The surface covered by the binder was a largely helical face, rich in lysines and other polar residues, on the phage protein GemA/Gp16 family protein from Edwardsiella tarda. The binder was an antibody Fv, numbered here sequentially along its heavy and light chains. All structures and binding effects below were computed, and none was measured.

Target sequence: MRSNAIKLIHVARRTLGLDDETYRAMLATVIPGKSSCRDMSLQELKKVINALEDKGFIVKAAKRPRRMTS

Starting design: VH: QVQLVQSGAEVKKPGASVKVSCKVSGYSITKLITHWVRQAPGKGLEWMGGFNGGNGDVIYAQKFQGRVTMTEDTSTDTAYMELSSLRSEDTAVYYCATSKIRLFNHGAMDPWGRGTLVTVSS VL: QSALTQPPSASGSPGQSVTISCTGTSSEIGEDSDVSWYQQHPGKAPKLMIYEDDSRASGVPDRFSGSKSGNTASLTVSGLQAEDEADYYCSSSTDGTFRVVFGTGTKVTVL

This is the structural model for those sequences.
Amino acid sequence: MRSNAIKLIHVARRTLGLDDETYRAMLATVIPGKSSCRDMSLQELKKVINALEDKGFIVKAAKRPRRMTS
Amino acid sequence: QVQLVQSGAEVKKPGASVKVSCKVSGYSITKLITHWVRQAPGKGLEWMGGFNGGNGDVIYAQKFQGRVTMTEDTSTDTAYMELSSLRSEDTAVYYCATSKIRLFNHGAMDPWGRGTLVTVSS
Amino acid sequence: QSALTQPPSASGSPGQSVTISCTGTSSEIGEDSDVSWYQQHPGKAPKLMIYEDDSRASGVPDRFSGSKSGNTASLTVSGLQAEDEADYYCSSSTDGTFRVVFGTGTKVTVL
């Protein structure tokens, strides 16, 4: 669980193109006092992933077909 | 600011159906999970089900399986909940509430509609 | 669907703290679930106070704090004020689904 969360965060960082300074600043903003995933609990890692999703990281492509009947 | 506007109060007889609407404004319903939660007078909150606007997935609470249908019209950003075979114990305020589509934390609901009172009486 | 267990009531004097428990099975509350807390004043819709176990929703004061340990989540309201008198509900959602379970509710009275 924890290692998979860390891998996902690294995928998101690369996908969003965050350089090291921006990435560390984002981590410290989301989890005050921490700038490394190593120092984070699973719960804190989930919060980081949510924040990365808010910045546009997409874990899975989800699309609803346009649908209508009148 | 996301706002949820629900349809007005309804009075129904036992055996009838009711369809409550919830119009989402300020955000696309296709980026939300829309939940339906009811509260009988003097009682607690009861989750009825939810609809993932992004992919069309729906989950119903077991208690309502077979009696509830949740749908969405993306052209009007409106969610619907229809409850059939109504009984007096279905008298409640029915809320819609939304959460963002995420990997985690799908159940944190903000905002909520104001609620729709459905009264079932003979 | 079962409800998460909450005490039916809790009370404290202004300035004191109250803690509300929320207990479920291991499938309802654990490492793979997220707990939220809602405040509901009479005649009003619920308001999200805490999400992701311990994150405060926008505009929620610091005196509201959440925690989760084992199969129990807790909401602590410190520095009690008159406006904190309300019903409080927990909810849980397990990772990989958007199914939600609510707690039984707790009426908080400020004495």
């Amino acid at each position: 669980m924890r290692s998979n969360a860390i891998k996902l965060i690294h995928v998101a960082r690369r996908t969003l193109g965050l350089d090291d300074e921006t990435y560390r600043a984002m981590l410290a903003t989301v989890i005050p006092g921490k700038s490394s995933c190593r120092d984070m609990s699973l719960q804190e890692l989930k919060k980081v992933i949510n924040a990365l999703e808010d910045k546009g990281f997409i874990v899975k492509a989800a699309k609803r077909p346009r649908r209508m009947t009148s | 600011q996301v706002q949820l506007v629900q349809s007005g109060a309804e009075v129904k007889k036992p055996g009838a159906s009711v369809k409550v609407s919830c119009k989402v404004s300020g955000y696309s319903i296709t980026k939300l999970i829309t939940h339906w939660v009811r509260q009988a007078p003097g009682k607690g909150l009861e989750w009825m089900g939810g609809f993932n606007g992004g992919n069309g997935d729906v989950i119903y609470a077991q208690k309502f399986q077979g009696r509830v249908t949740m749908t969405e019209d993306t052209s009007t950003d409106t969610a619907y909940m229809e409850l059939s075979s109504l009984r007096s114990e279905d008298t409640a305020v029915y809320y819609c509430a939304t959460s963002k589509i995420r990997l985690f934390n799908h159940g944190a609901m903000d905002p909520w509609g104001r609620g729709t009172l459905v009264t079932v009486s003979s | 669907q079962s409800a998460l267990t909450q005490p039916p009531s809790a009370s404290g004097s202004p300035g004191q703290s109250v803690t509300i428990s929320c207990t479920g099975t291991s499938s309802e509350i654990g490492e793979d679930s997220d707990v939220s807390w809602y405040q509901q004043h009479p005649g009003k819709a619920p308001k999200l106070m805490i999400y992701e176990d311990d994150s405060r929703a926008s505009g929620v004061p610091d005196r509201f704090s959440g925690s989760k340990s084992g199969n129990t989540a807790s909401l602590t309201v410190s520095g009690l004020q008159a406006e904190d008198e309300a019903d409080y509900y927990c909810s849980s959602s397990t990772d990989g689904t958007f199914r939600v379970v609510f707690g039984t509710g707790t009426k908080v009275t400020v004495l």

Each step mutated the parent, meaning the best design so far, and was compared with it.

## Step 1: Both chains

Heavy G56->D was combined with light D32->Y, E52->L and S55->A. G56 had no stable contact and D32 grazed target K46. E52 made a salt bridge to target K47 and hydrogen bonds to K47 and N50, while S55 also hydrogen-bonded to K47.

Predicted binding was unchanged, and the parent stayed. Light L52 packed against target K46, K47 and N50, light A55 against K47, and light Y32 against M1. Nonpolar contact may have offset the lost polar bonds.

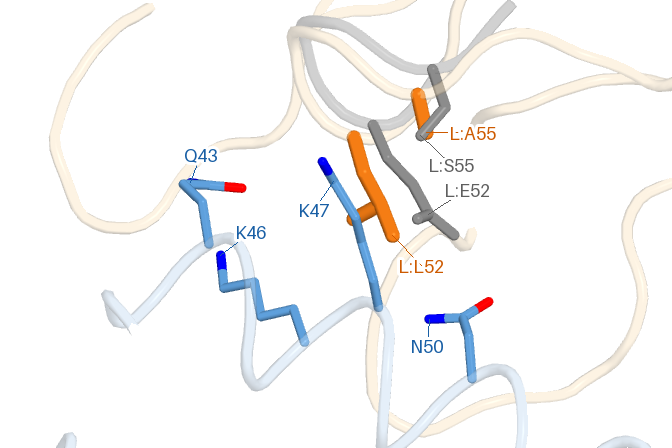
Light E52->L and S55->A beside target Q43, K46, K47 and N50, with old side chains gray, new ones orange and the target blue. Only one of the repeated predictions is pictured each time, with dashes for its possible hydrogen bonds; only those that persist from model to model count as bonds in the text.

## Step 2: Aromatic and charged residues

The mutations were heavy G53->Y and F104->R with light D53->G and D95->E. Heavy G53 had no lasting contact, and F104 lay against target K46 and I49. Light D53 rested on target Q43, and D95 paired with K46.

The variant scored below the parent and could not be placed reliably on the target. Arginine beside a lysine and an isoleucine was a plausible mismatch, though no mutation was isolated.

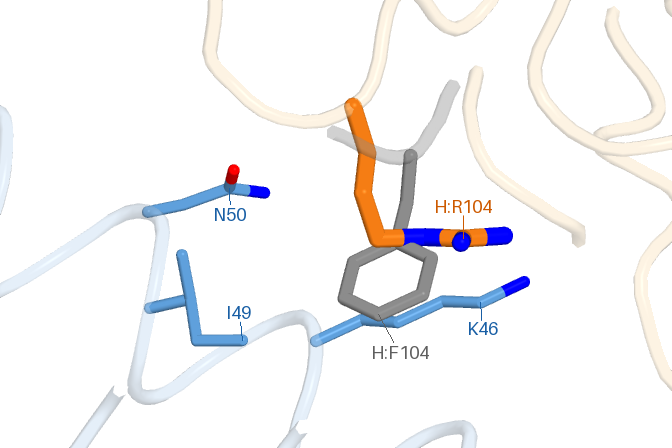
Heavy F104->R near target K46, I49 and N50.

## Step 3: Heavy 104

Heavy F104->Y added a hydroxyl to the ring lying on target K46 and I49.

The design scored level with the parent and was not retained. Tyrosine kept both contacts, suggesting that the ring mattered more than the hydroxyl.

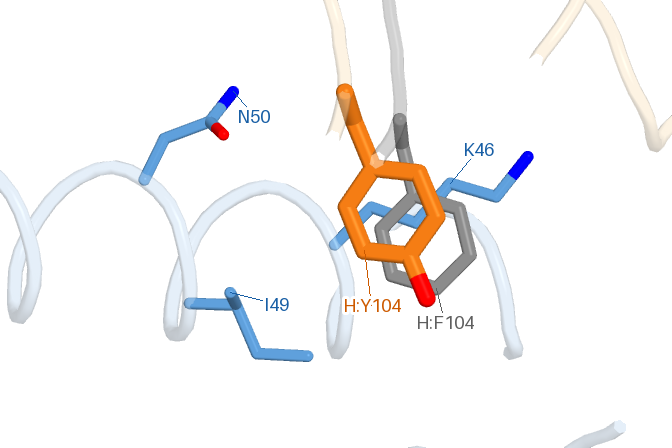
Heavy F104->Y near target K46, I49 and N50.

## Step 4: CDR-H2 and CDR-L1

Heavy F51->Y and G54->I accompanied light D32->Y and S33->N. F51 had no regular target contact, G54 brushed target A62, and both light residues brushed K46.

A predicted loss followed. With no dependable model of the complex, its cause remained unclear.

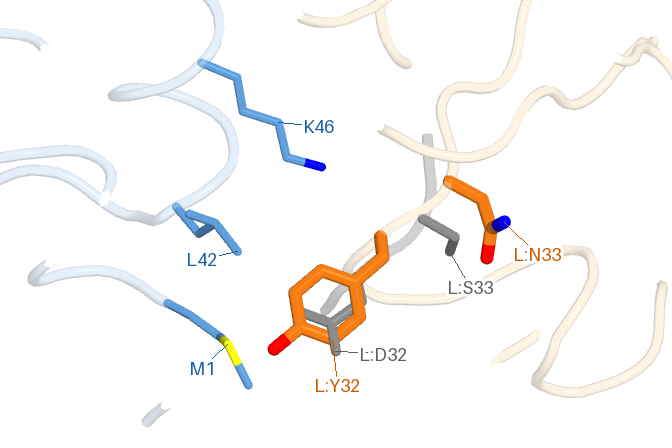
Light D32->Y and S33->N near target M1, L42 and K46.

## Step 5: Heavy 104 and light 52

Heavy F104->Y was paired with light E52->I. The ring had covered target K46 and I49, and the glutamate had bonded to K47 and N50.

This pair scored above the parent and replaced it. Heavy Y104 kept the ring's contacts, and light I52 packed on target K47 and N50. As the binder shifted, heavy R102 gained hydrogen bonds to target N50 and light D34 a salt bridge to K46, while light S55 lost its bond to K47. Since tyrosine alone had been neutral, isoleucine probably drove the gain, perhaps by fitting against the lysine's hydrocarbon stem.

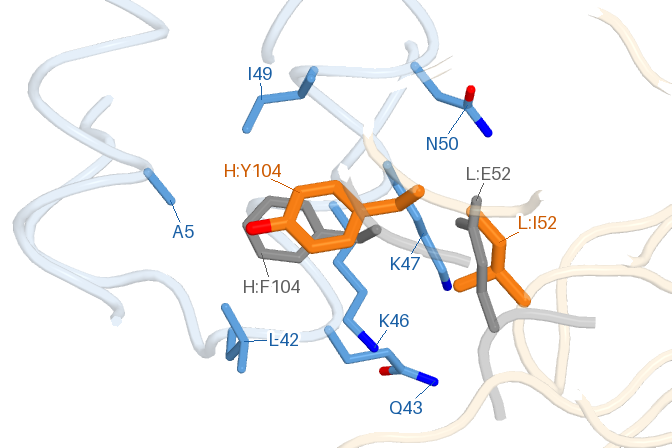
Light E52->I and heavy F104->Y among target K46, K47, I49 and N50.

## Step 6: Four light-chain positions

Light D32->N, Y51->F, I52->L and D53->H were made together. D32 skimmed target M1, L42 and K46, and Y51 skimmed N50. I52 packed on target K47 and N50, and D53 hydrogen-bonded to Q43.

The prediction showed no clear difference, so the parent remained. Light L52 preserved the packing and light H53 the hydrogen bond, which suggested that similar chemistry could substitute at both sites.

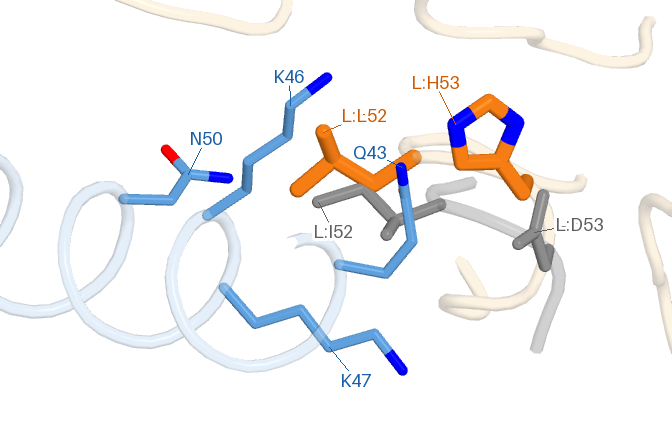
Light I52->L and D53->H beside target Q43, K47 and N50.

## Step 7: Light 34

Light D34->T removed a carboxylate that had formed a salt bridge with target K46.

The result was a predicted gain, and the mutation was carried forward. Threonine made only marginal contact with target K46, but in the shifted complex light I52 gained a backbone hydrogen bond to Q43, while heavy R102 stopped packing on N50. These contacts did not fully explain the gain. Possibly the bridge had not repaid the cost of stripping water from the aspartate.

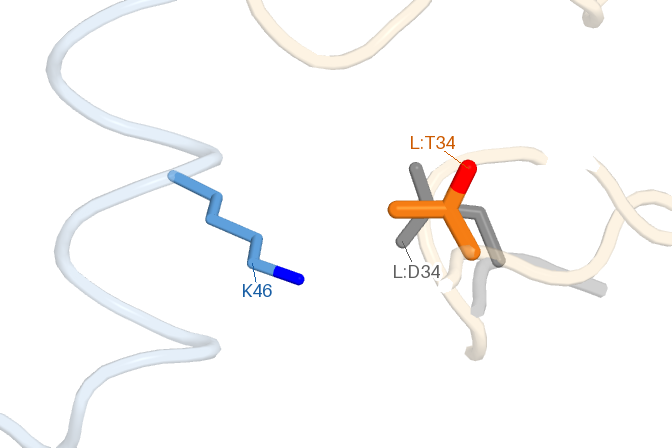
Light D34->T beside target K46.

## Step 8: Heavy loops and CDR-L2

Heavy N52->F and Y104->R joined light D53->Y and S55->P. N52 made no consistent contact, whereas Y104 covered target K46 and I49. Light D53 and S55 just reached target Q43 and K47, respectively.

The design fell far below the parent, with no trustworthy binding geometry. As in step 2, arginine had displaced the aromatic ring, although proline might also have distorted CDR-L2.

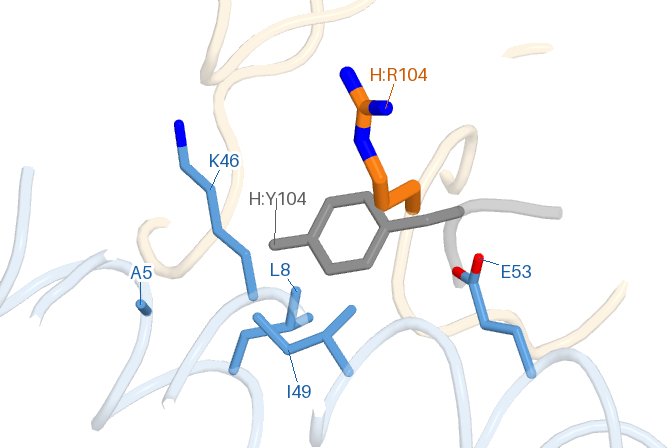
Heavy Y104->R near target L8, K46, I49 and E53.

## Step 9: Light 53 and 55

Light D53->N and S55->Y altered two residues in faint contact with target Q43 and K47, respectively.

The predicted loss was large. Yet light N53 hydrogen-bonded to target Q43 and light Y55 packed on K47, so the new contacts did not account for it. Added bulk or the removal of negative charge near the lysines may have been responsible.

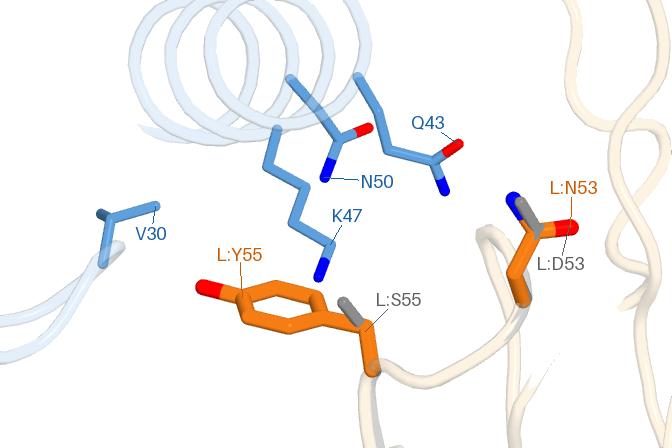
Light S55->Y and D53->N near target Q43, K47 and N50, with the old binder laid onto the new pose.

## Step 10: Heavy 54 and 105

Heavy G54->S changed a residue without persistent contact, and heavy N105->F one that grazed target N50.

Together they scored far below the parent. Neither new residue held a target contact. Heavy R102 and L103 gained interactions, but light E31 lost its hydrogen bond to target K46, and light I52 and D54 lost theirs to Q43. The shift apparently loosened the light chain's hold.

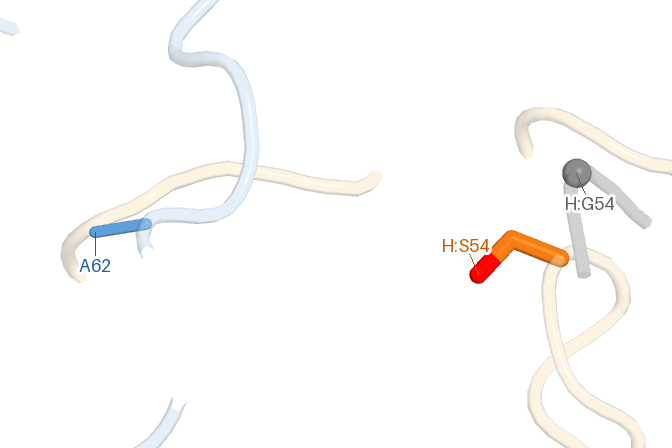
Heavy G54->S near target A62.

## Step 11: CDR-H3 and CDR-L3

Heavy R102->K and L103->R came with light G96->D and F98->R. R102 had hydrogen-bonded to target N50 and E53 and paired with D54. L103 had packed on target V59 and made a backbone hydrogen bond to E53. Neither light residue had a stable contact.

This variant scored above the parent and succeeded it. Heavy K102 retained the bonds to target N50 and D54. Heavy R103 kept the leucine's contacts and also reached target L8, while light T34 now packed on K46. Light D96 only brushed target P65, and light R98 stayed clear. Longer reach and positive charge near the target's acidic pair may have helped, but credit could not be apportioned.

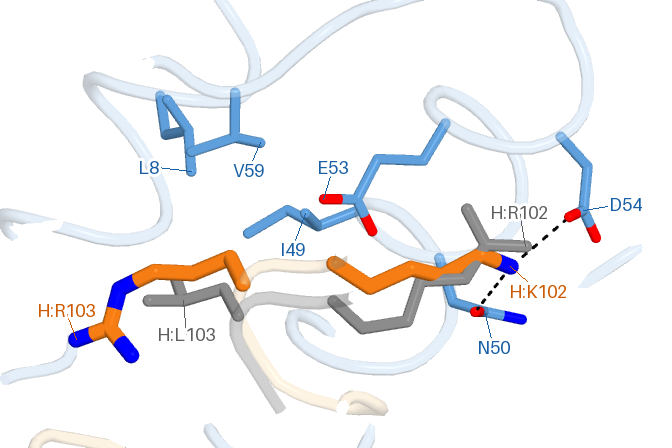
Heavy R102->K and L103->R among target L8, N50, E53, D54 and V59.

## Step 12: Heavy 101 and 110

Heavy I101->P and D110->R changed CDR-H3 residues with no sustained target contact.

Predicted binding stayed about the same, and neither was kept. The replacements also lay outside the interface, which probably explained the tolerance.

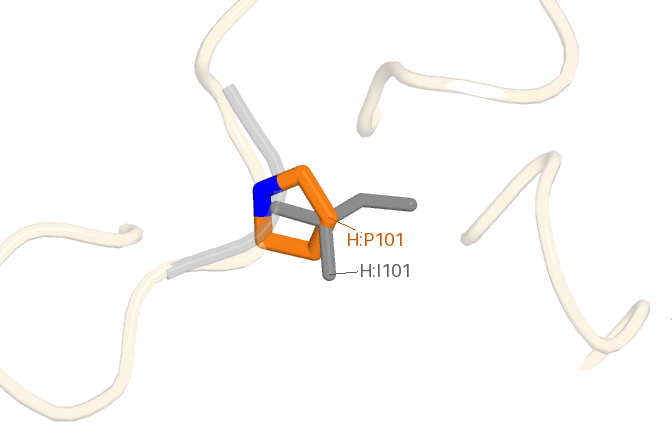
Heavy I101->P, with the old binder laid onto the new pose and no target residue close enough to draw.

## Step 13: Four glutamates

The mutations were heavy D57->E and light I52->E, D54->E and D96->E. D57 and D96 grazed target R64 and P65, respectively. I52 packed on target K46, K47 and N50, and D54 paired with K47. Both of these hydrogen-bonded to Q43.

A large predicted loss resulted. Light E54 kept the salt bridge, and light E52 touched target K47 and bonded to N50. However, both bonds to Q43 disappeared, as did the packing of light 52 on K46, which likely contributed.

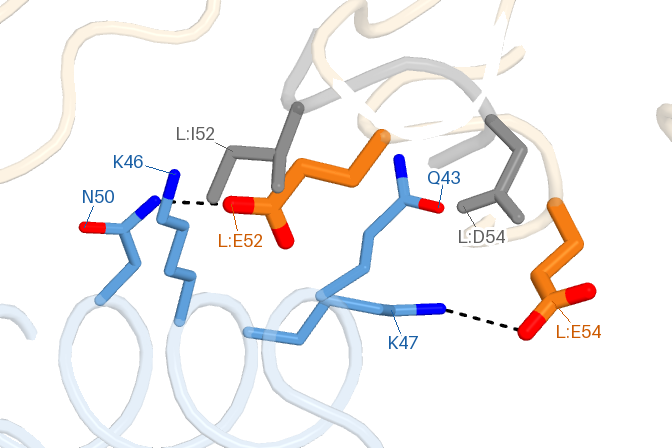
Light I52->E and D54->E beside target Q43, K46, K47 and N50.

## Step 14: Heavy 55 and light 52

Heavy N55->T, at a residue brushing target A61, accompanied light I52->E, where isoleucine spanned target Q43, K46, K47 and N50.

The pair scored far below the parent. Heavy T55 skimmed the target loop from A61 to P65. Light E52 recovered its original bonds, including the salt bridge to target K47, but left Q43 and K46, and heavy N105 lost its bond to N50. Together with steps 5 and 13, this suggested that packing served light 52 better than charge pairing.

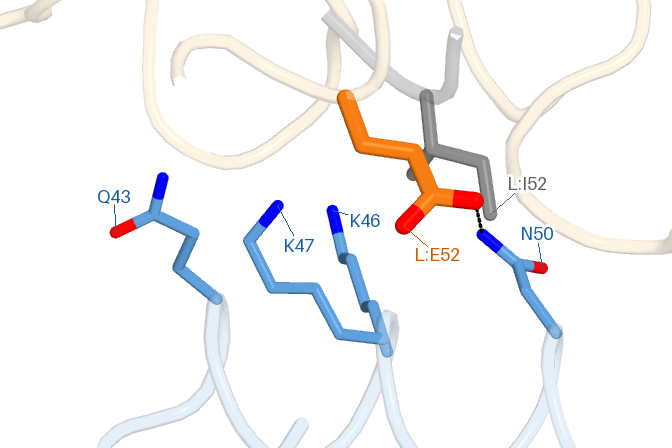
Light I52->E beside target Q43, K46, K47 and N50.

## Step 15: Three loops

Heavy N55->D, K102->P and Y104->F were combined with light S33->E. N55 brushed target A61, K102 bonded to N50 and D54, and Y104 covered K46 and I49. S33 made a backbone hydrogen bond to target K46.

The predicted loss was severe, and no reliable complex emerged. Proline, which could not reproduce the lysine's bonds, was a likelier cause than the previously tolerated phenylalanine.

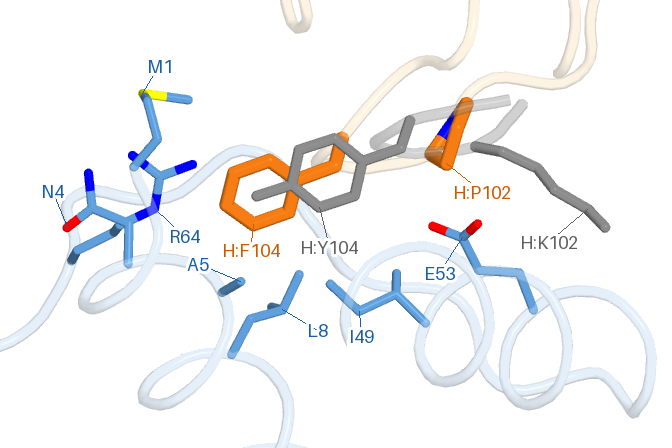
Heavy Y104->F and K102->P near target L8, I49 and E53.

## Step 16: Light 99

Light R99->I replaced a residue with no lasting target contact.

The design scored on a par with the parent and was set aside. Isoleucine likewise held no contact, so this position seemed to contribute little.

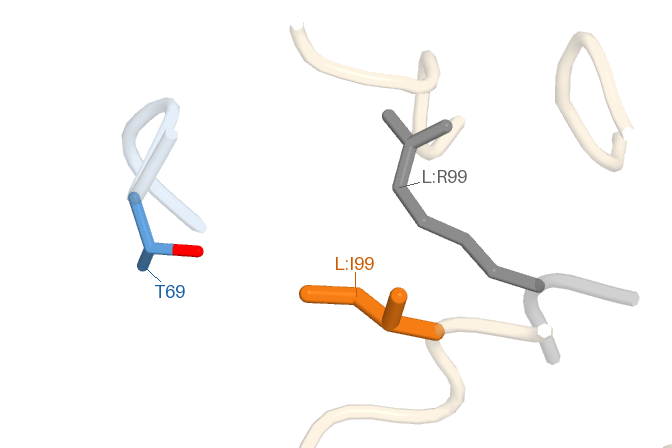
Light R99->I near target T69.

## The final design and the target's preferences

The best design came from step 11 and scored far above the start, with a confidently predicted interface. It carried heavy R102->K, L103->R and F104->Y, and light D34->T, E52->I, G96->D and F98->R.

Final design: VH: QVQLVQSGAEVKKPGASVKVSCKVSGYSITKLITHWVRQAPGKGLEWMGGFNGGNGDVIYAQKFQGRVTMTEDTSTDTAYMELSSLRSEDTAVYYCATSKIKRYNHGAMDPWGRGTLVTVSS VL: QSALTQPPSASGSPGQSVTISCTGTSSEIGEDSTVSWYQQHPGKAPKLMIYIDDSRASGVPDRFSGSKSGNTASLTVSGLQAEDEADYYCSSSTDDTRRVVFGTGTKVTVL

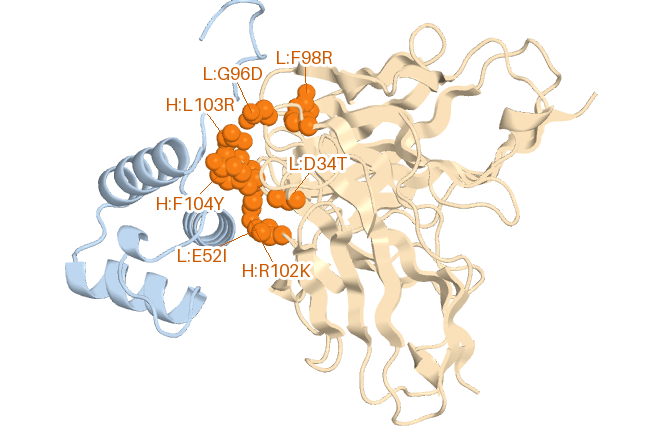
The final complex, with the target pale blue, the binder pale orange and mutated side chains as orange spheres.

On the heavy chain, the predictions favored a positive residue at 102 for target D54, a long side chain at 103 reaching L8 and V59, and an aromatic ring at 104 over K46 and I49. Asparagine at 105 supplied a hydrogen bond to target N50.

On the light chain, they favored a branched nonpolar residue at 52 against the target's lysines and N50, and neutral threonine at 34. Aspartates at light 54 and 95 paired with target K47 and K46, respectively, while light E31 and S33 held K46 through backbone hydrogen bonds.

The predictions disfavored designs that restored glutamate at light 52 or placed tyrosine or proline at light 55, proline at heavy 102, arginine at heavy 104 or phenylalanine at heavy 105, although each came with other mutations. Overall, the modelled interface benefited from combining a few salt bridges with close packing on the target's lysines, and an extra acid beside them was not always an advantage.